# Tuning a minibinder against a GNAT family acetyltransferase

The target is an acetyltransferase (GNAT) family protein from Proteiniclasticum.

Target sequence: MKRTEVTVRRPKKEETFQIEEFMRVVLVDTYRKEQIDEKIYDLQEELASKRAYLASYFESGGEDRYFLVAVSGNNIVGTMEFGKQSALLKELTKGELKEVPEMGTAFVHPDHQGQGIATTLLEELKRELRRRGIREFCLDSGYQRAQRIWKKKFGSPRYTFENYWAEGVSHEIWIVKI

Starting binder: MSKEELVLKAFAFFRKAEDEGKEDISKQDLIDDLGISEEEFEELKKYIREQKEKSYRPRPKKGFDQMKKFFE

Backbone model:
């Protein structure tokens, strides 16, 4: 079976709109698959947060927030970034993780999932973390599909907050050694 | 411009205001930034309140605390 060739690299400023539209497409698909598509305010708030992360990457030249894109032909098909922990993660862990960077915005286009793109993005992200002398990162999710993926990849979460979002909807946090 | 796009712009406006340490954001400040009429603002306000009723609760504090308060 032939796989579409994918290049992982830092985003270009002129790609801002394309990346933002990509992130919207992925979030809409995620909310539909999680059966929470009525939660438009939550989706918009999350999308706004991810847009701010992309802006932070460009403003800091990658120092405050480090962003990668996966590209197939002329199309953005994946993202992944790391930076300072979110307020949510700091609050839930009560600062226990100190300044361990948070990995997030691990998005793959719905039509390209299951092809190793997230793994390729993660390996490139780890390379930058190692270059900075960083030995671990954290990540979180309230999405059941993402939680299953992260459990397979990283094992049991370090923190589980049962019914955090709603009855039966937990929030989970992982710490990953590089 | 769609209501969804206006909501994203409103989030961006309040994020910037919080980053700059601004308080007491007026209705006119937001209207001016979004480039909308007062009638469009009232429609946007109604839309945001309707969508917030469907949102998760409780919500952690973030760089959007002023937006949450503004549209309570």
């Amino acid at each position: 079976m032939k796989r579409t060739e994918v290049t992982v690299r830092r985003p270009k400023k002129e790609e801002t709109f394309q990346i933002e539209e990509f992130m919207r497409v992925v979030l809409v698909d995620t909310y539909r698959k999680e059966q929470i598509d009525e939660k438009i305010y939550d989706l918009q708030e999350e999308l706004a947060s991810k847009r701010a992360y992309l802006a932070s990457y460009f403003e800091s030249g990658g120092e405050d927030r480090y962003f990668l894109v996966a590209v197939s032909g002329n199309n953005i098909v994946g993202t992944m970034e790391f930076g300072k922990q979110s307020a949510l993660l700091k609050e839930l862990t009560k600062g226990e993780l100190k300044e361990v960077p948070e990995m997030g915005t691990a998005f793959v286009h719905p039509d390209h999932q299951g092809q190793g793109i997230a793994t390729t993005l993660l390996e490139e992200l780890k390379r930058e973390l190692r270059r900075r002398g960083i030995r671990e990162f954290c990540l979180d999710s309230g999405y059941q599909r993402a939680q299953r993926i992260w459990k397979k990849k990283f094992g049991s979460p370090r923190y589980t907050f049962e019914n955090y979002w709603a009855e039966g909807v937990s929030h989970e946090i992982w710490i990953v050694k590089i | 411009m769609s209501k969804e796009e206006l909501v994203l712009k409103a989030f961006a406006f309040f994020r910037k205001a919080e980053d700059e340490g601004k308080e007491d954001i007026s209705k006119q400040d937001l209207i001016d930034d979004l480039g909308i009429s007062e009638e469009e603002f009232e429609e946007l306000k109604k839309y945001i309140r309707e969508q917030k009723e469907k949102s998760y609760r409780p919500r952690p504090k973030k760089g959007f605390d002023q937006m949450k308060k503004f549209f309570e």

Every structure here, and every gain, loss or tie, is a computed estimate rather than a measurement.

## 1. What does E4->F + F64->M do?

The binder's E4 lies against the target's Q44 and forms a backbone hydrogen bond with it, while its F64 covers target residues E45, A48 and S49. This variant is expected to be a much weaker binder than the starting design, which remains the current lead. The model cannot place it reliably, and either mutation could be responsible.

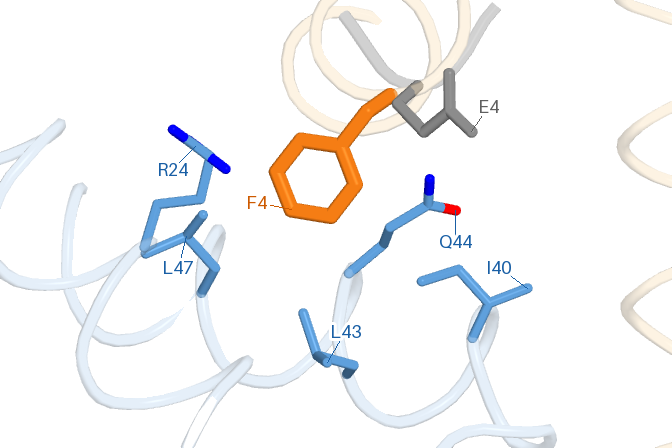
E4->F near target residues I40, Q44 and L47, with the old side chain gray, the new one orange and the target's residues blue. These views use one predicted model apiece and draw its polar contacts as dashes; only those that persist from model to model count as bonds in the text.

## 2. How does R59->M fare?

R59, in the binder's fourth helix, forms salt bridges with the target's D42 and E45 and leans on its Y41. With methionine there, predicted affinity decreases sharply, and no dependable pose emerges. Methionine is long but uncharged, so the likely cost is leaving two acidic side chains without their positive partner.

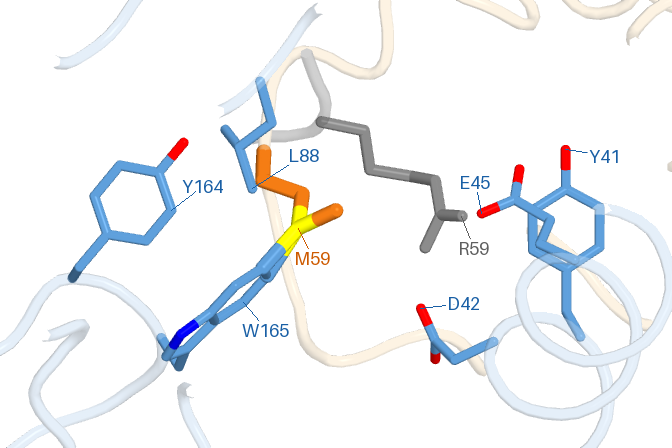
R59->M with the target's Y41, D42, E45 and W165.

## 3. What about S55->N?

The binder's S55 sits in a loop against the target's Y41. By the model, the variant is far less likely to bind, and its position on the target is uncertain. Asparagine is also polar but larger, so it may crowd the tyrosine or alter the loop's shape.

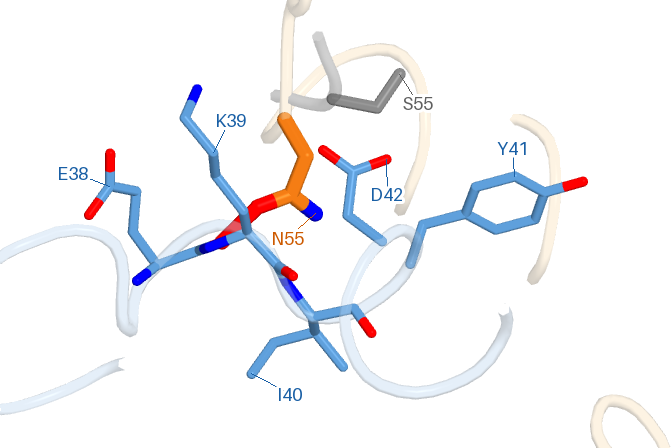
S55->N beside target residues E38 through D42.

## 4. What comes of L8->A + R59->M + F64->Y?

L8, on the binder's first helix, touches the target's Q44, L47 and A48. The binder's R59 pairs with target D42 and E45, and its F64 meets E45, A48 and S49. A much weaker binder is expected, with no trustworthy pose. R59->M alone already causes a large predicted loss, so the other two mutations cannot be judged.

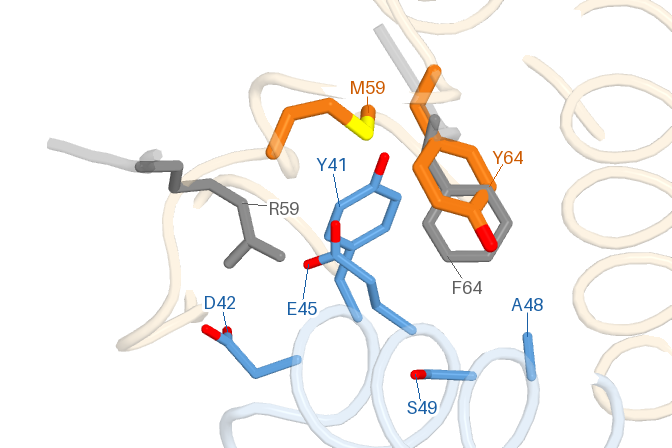
R59->M + F64->Y laid onto the earlier design's pose, near the target's D42, E45, A48 and S49.

## 5. Where does M67->F lead?

M67, in the binder's fifth helix, only grazes the target's Y41. Predicted affinity decreases steeply, and the model finds no convincing placement. So faint a contact does not explain the loss, though a rigid ring may fit poorly where flexible methionine can adapt.

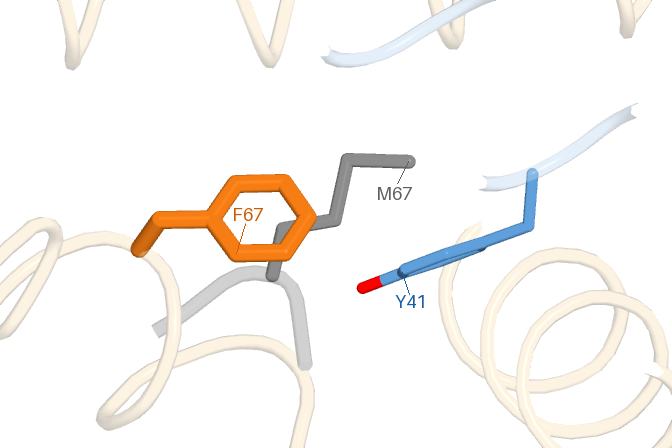
M67->F and the target's Y41.

## 6. What happens with R57->K + P58->G?

Both positions are in the binder's fourth helix, where R57 brushes the target's W165 and P58 has no lasting target contact. This variant is expected to be a stronger binder and becomes the current lead.

Neither new residue holds a steady contact, but the binder's R59 moves from the target's Y41 to W165. Replacing rigid proline with glycine may let the backbone settle differently, although the two mutations cannot be separated.

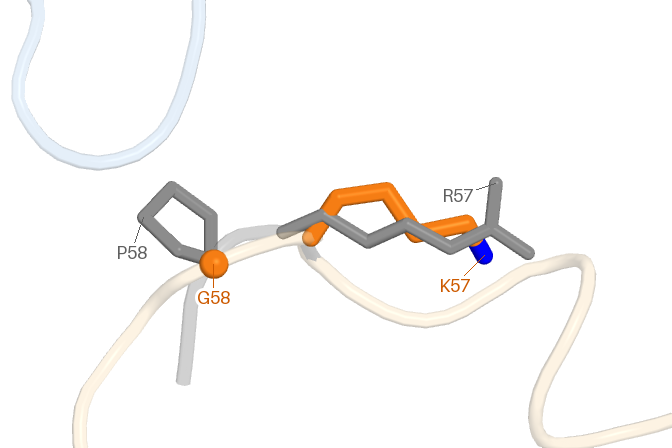
R57->K + P58->G, with no target residue close enough to be drawn.

## 7. How does E43->K + R59->I play out?

The binder's E43, in its third helix, has no regular partner on the target. Its R59 bridges to target D42 and E45 and now rests on W165. The model makes this variant far less likely to bind than the current lead and cannot settle on a pose. As with methionine, losing the charge at position 59 is a plausible cause, though E43->K may contribute.

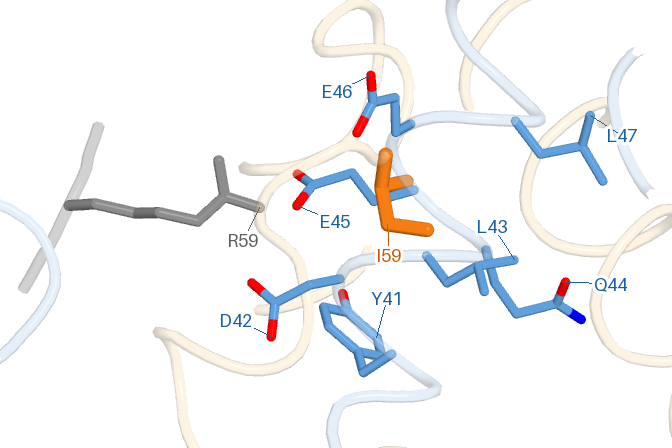
R59->I laid onto the earlier design's pose, alongside target residues Y41 through L47.

## 8. What follows from E4->Q + I48->M?

The binder's E4 has its backbone hydrogen bond with the target's Q44, and its I48, in the third helix, touches the target's Y41. Predicted affinity decreases greatly, and the complex is too uncertain to interpret. One mutation removes a charge and the other a branched side chain, but which matters is unresolved.

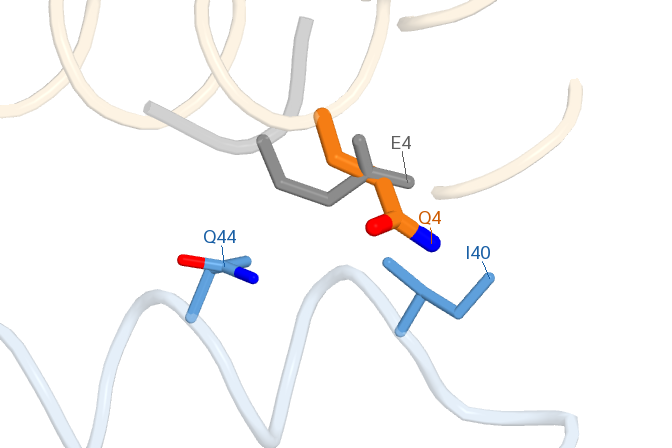
E4->Q near the target's I40 and Q44.

## 9. What does P60->L do?

P60, in the binder's fourth helix, rests against the target's L88 and Y164. By the model, the variant is more likely to bind, so it takes over as the current lead.

L60 contacts the target's Y164 and W165, and the pose shifts. The binder's E4 leaves target Q44 for I40, its R15 reaches S49, its Y56 gains A166, and its F11 loses A48. Leucine probably suits the two aromatic rings, and removing proline may also relax the backbone.

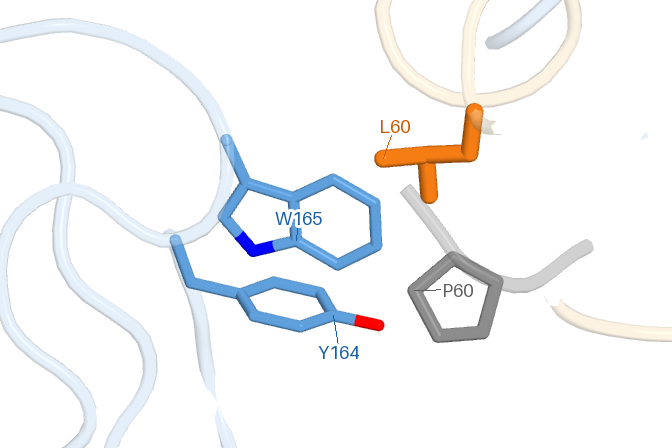
P60->L by the target's Y164 and W165, with the old binder laid onto the new pose.

## 10. How about R15->Q?

R15, on the binder's first helix, lies across the target's A48 and S49. The variant is expected to be a much weaker binder.

Q15 only skims the target's A52, and the binder's E4 loses target I40. New contacts, including a salt bridge from binder K57 to target E46, apparently do not compensate. Glutamine may be too short to cover the surface that arginine reaches.

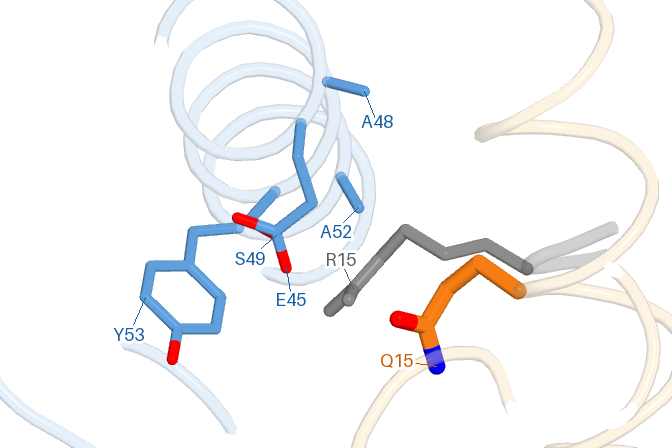
R15->Q with the target's A48, S49 and A52.

## 11. What results from F11->Y + K52->N?

F11, on the binder's first helix, meets the target's Y41, Q44 and E45, and K52, on its third, also touches Y41. Predicted affinity decreases by a wide margin, with no reliable pose to inspect. The added hydroxyl might crowd the interface, or the shorter asparagine might fall short of the target's tyrosine.

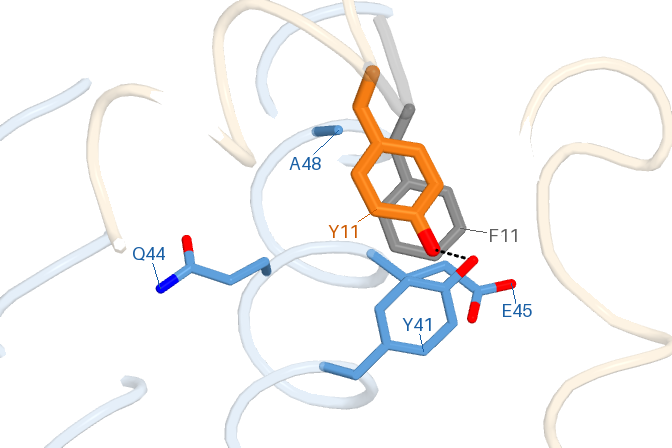
F11->Y among the target's Y41, Q44, E45 and A48.

## 12. How does Q51->E fare?

Q51, in the binder's third helix, lies against the target's I40. Predicted affinity is essentially unchanged, and the current lead keeps Q51.

E51 retains that contact, while the binder's I48 picks up target Y41 and its K62 reaches target E91. Glutamate has nearly the shape of glutamine, which suggests that the added charge matters little here.

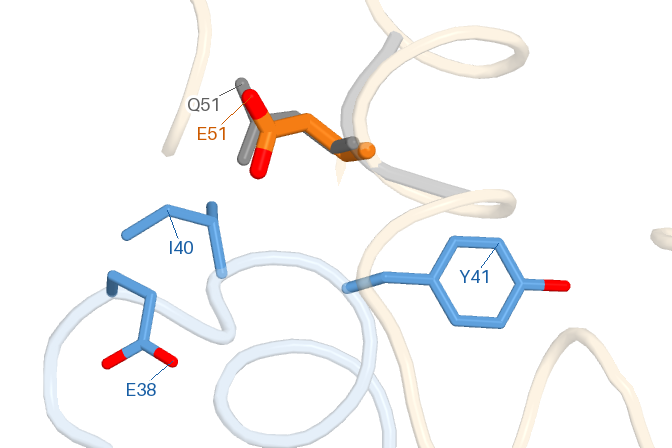
Q51->E near the target's E38, I40 and Y41.

## 13. What happens with E4->K + K57->R?

The binder's E4 touches the target's I40. In the current lead, K57 forms a salt bridge with target E45 and a backbone hydrogen bond with D42, and also lies against W165. The variant is far less likely to bind, by the model.

It adopts a different pose, in which K4 still meets target I40 but R57 hydrogen-bonds to target Y143. Losing the lysine's contacts may be the cost. However, the starting design has arginine here, so any preference could depend on its neighbors, and E4->K may share the blame.

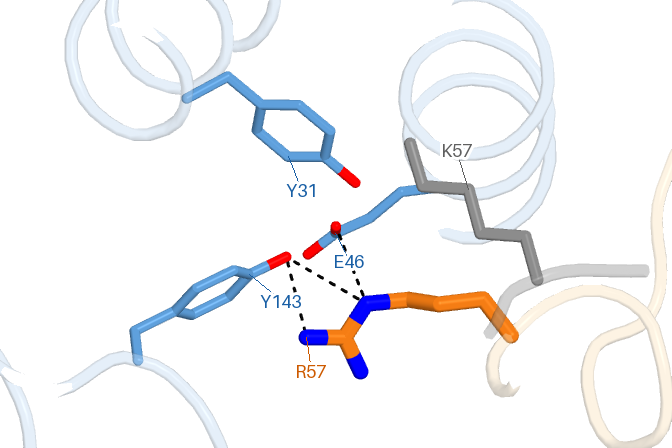
K57->R near the target's Y31, E46 and Y143, with the old binder laid onto the new pose.

## 14. What about Q51->L?

The binder's Q51 again starts out against the target's I40. With leucine, a much weaker binder is expected, and its placement is unclear. A hydrophobic neighbor might seem ideal for isoleucine, but since glutamate is tolerated, this position probably prefers a longer side chain with a polar tip.

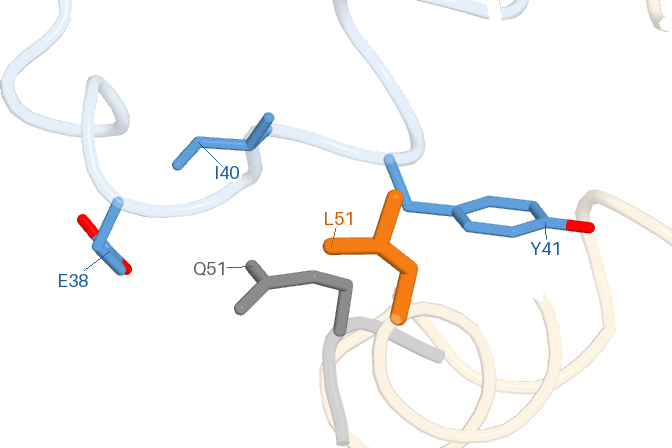
Q51->L beside the target's E38, I40 and Y41.

## 15. What comes of L8->Y + K16->R + K68->G?

The binder's L8 touches the target's Q44, L47 and A48. Its K16 has no persistent contact, and its K68, in the fifth helix, just brushes target Y41. Predicted affinity increases, and all three mutations enter the current lead.

Y8 keeps leucine's partners and also touches and hydrogen-bonds to the target's R51. G68 forms a backbone hydrogen bond with target Y41, while R16 remains unengaged. Elsewhere, the binder's R15 hydrogen-bonds to target S49, its Q51 gains Y41, and its F64 gains A87. Tyrosine's reach and glycine's small size may both help, but neither is tested alone.

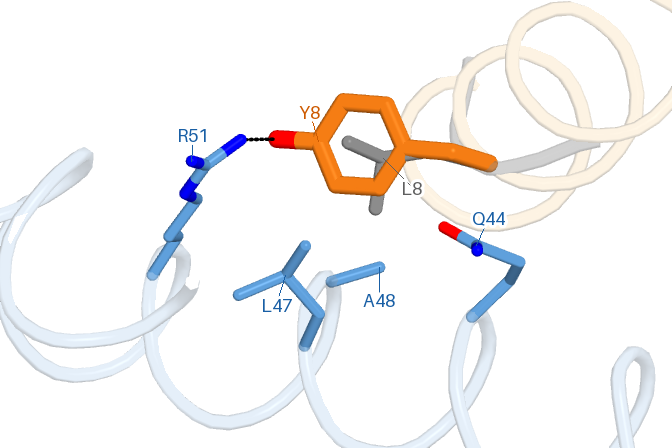
L8->Y with the target's Q44, L47, A48 and R51.

## 16. Where does R15->P lead?

The binder's R15 now hydrogen-bonds to the target's S49 and rests on A52. By the model, this variant is much less likely to bind.

P15 touches target R51 instead, and the binder's Y8 loses its contacts with both R51 and A48. Like glutamine, proline lacks arginine's reach, and it probably also distorts the helix that carries Y8.

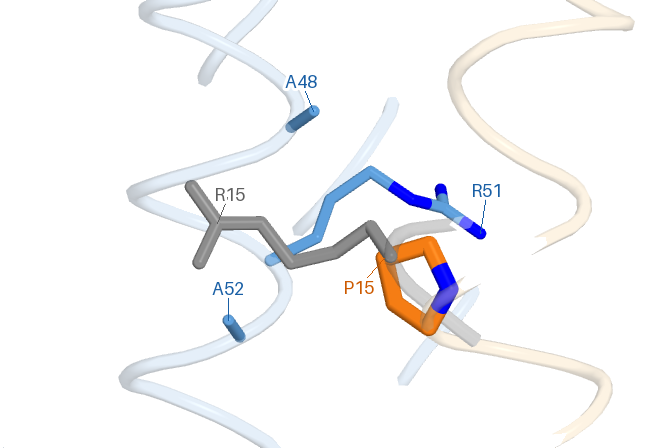
R15->P near the target's A48, R51 and A52, with the old binder laid onto the new pose.

## 17. What does Y8->H + S55->Q + Y56->R do?

The binder's Y8 spans target Q44, L47, A48 and R51, and its S55 sits against Y41. Its Y56 touches target I36, K39, W165, A166 and V169, with a backbone hydrogen bond to D42. Predicted affinity decreases heavily, and no credible pose remains. Replacing two well-connected tyrosines could be costly, as could enlarging position 55, where asparagine alone brings a large predicted loss.

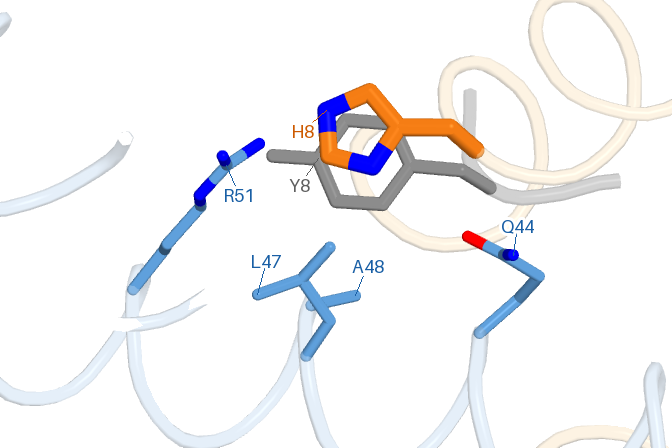
Y8->H laid onto the earlier design's pose, near the target's Q44, L47, A48 and R51.

## What does this target want from a binder?

The best design is variant 15, carrying L8->Y + K16->R + R57->K + P58->G + P60->L + K68->G. It is expected to be a much stronger binder than the starting design, and its interface is modelled with confidence.

Final binder: MSKEELVYKAFAFFRRAEDEGKEDISKQDLIDDLGISEEEFEELKKYIREQKEKSYKGRLKKGFDQMGKFFE

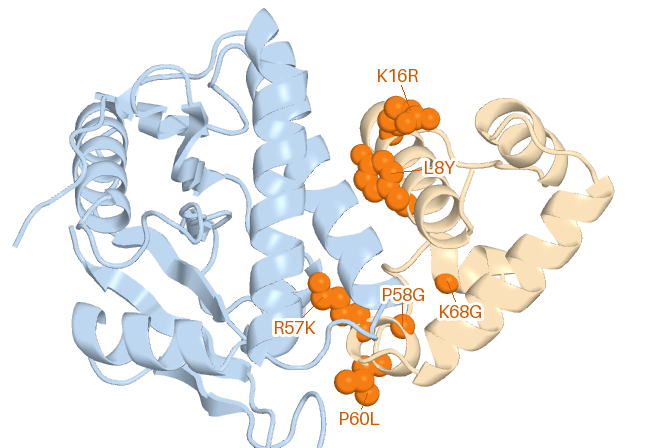
The final complex, with the target pale blue, the binder pale orange and the side chains that differ from the start as orange spheres.

Along the target helix running from I40 to A52, the predictions favor large side chains on the binder's first helix: aromatic Y8 and F11, and a long arginine at position 15. The target's Y41 is a hub, surrounded by the binder's F11, Q51, K52, S55, D65, M67 and G68. Here the predictions favor a small serine at 55, flexible methionine at 67, and glutamine or glutamate at 51.

Near the target's acidic D42 and E45, they favor a positive charge, supplied by the binder's R59 in the early designs and by K57 in the final one. Against the target's Y164 and W165, they favor leucine at binder position 60, with Y56 also covering W165 and the nearby loop residues.

The predictions argue against shortening the binder's R15, enlarging S55, placing leucine at 51 or phenylalanine at 67, and, at least in the early pose, removing the charge at 59. Evidence for positions changed only in combination, including 4, 8, 11, 56 and 57, is less certain.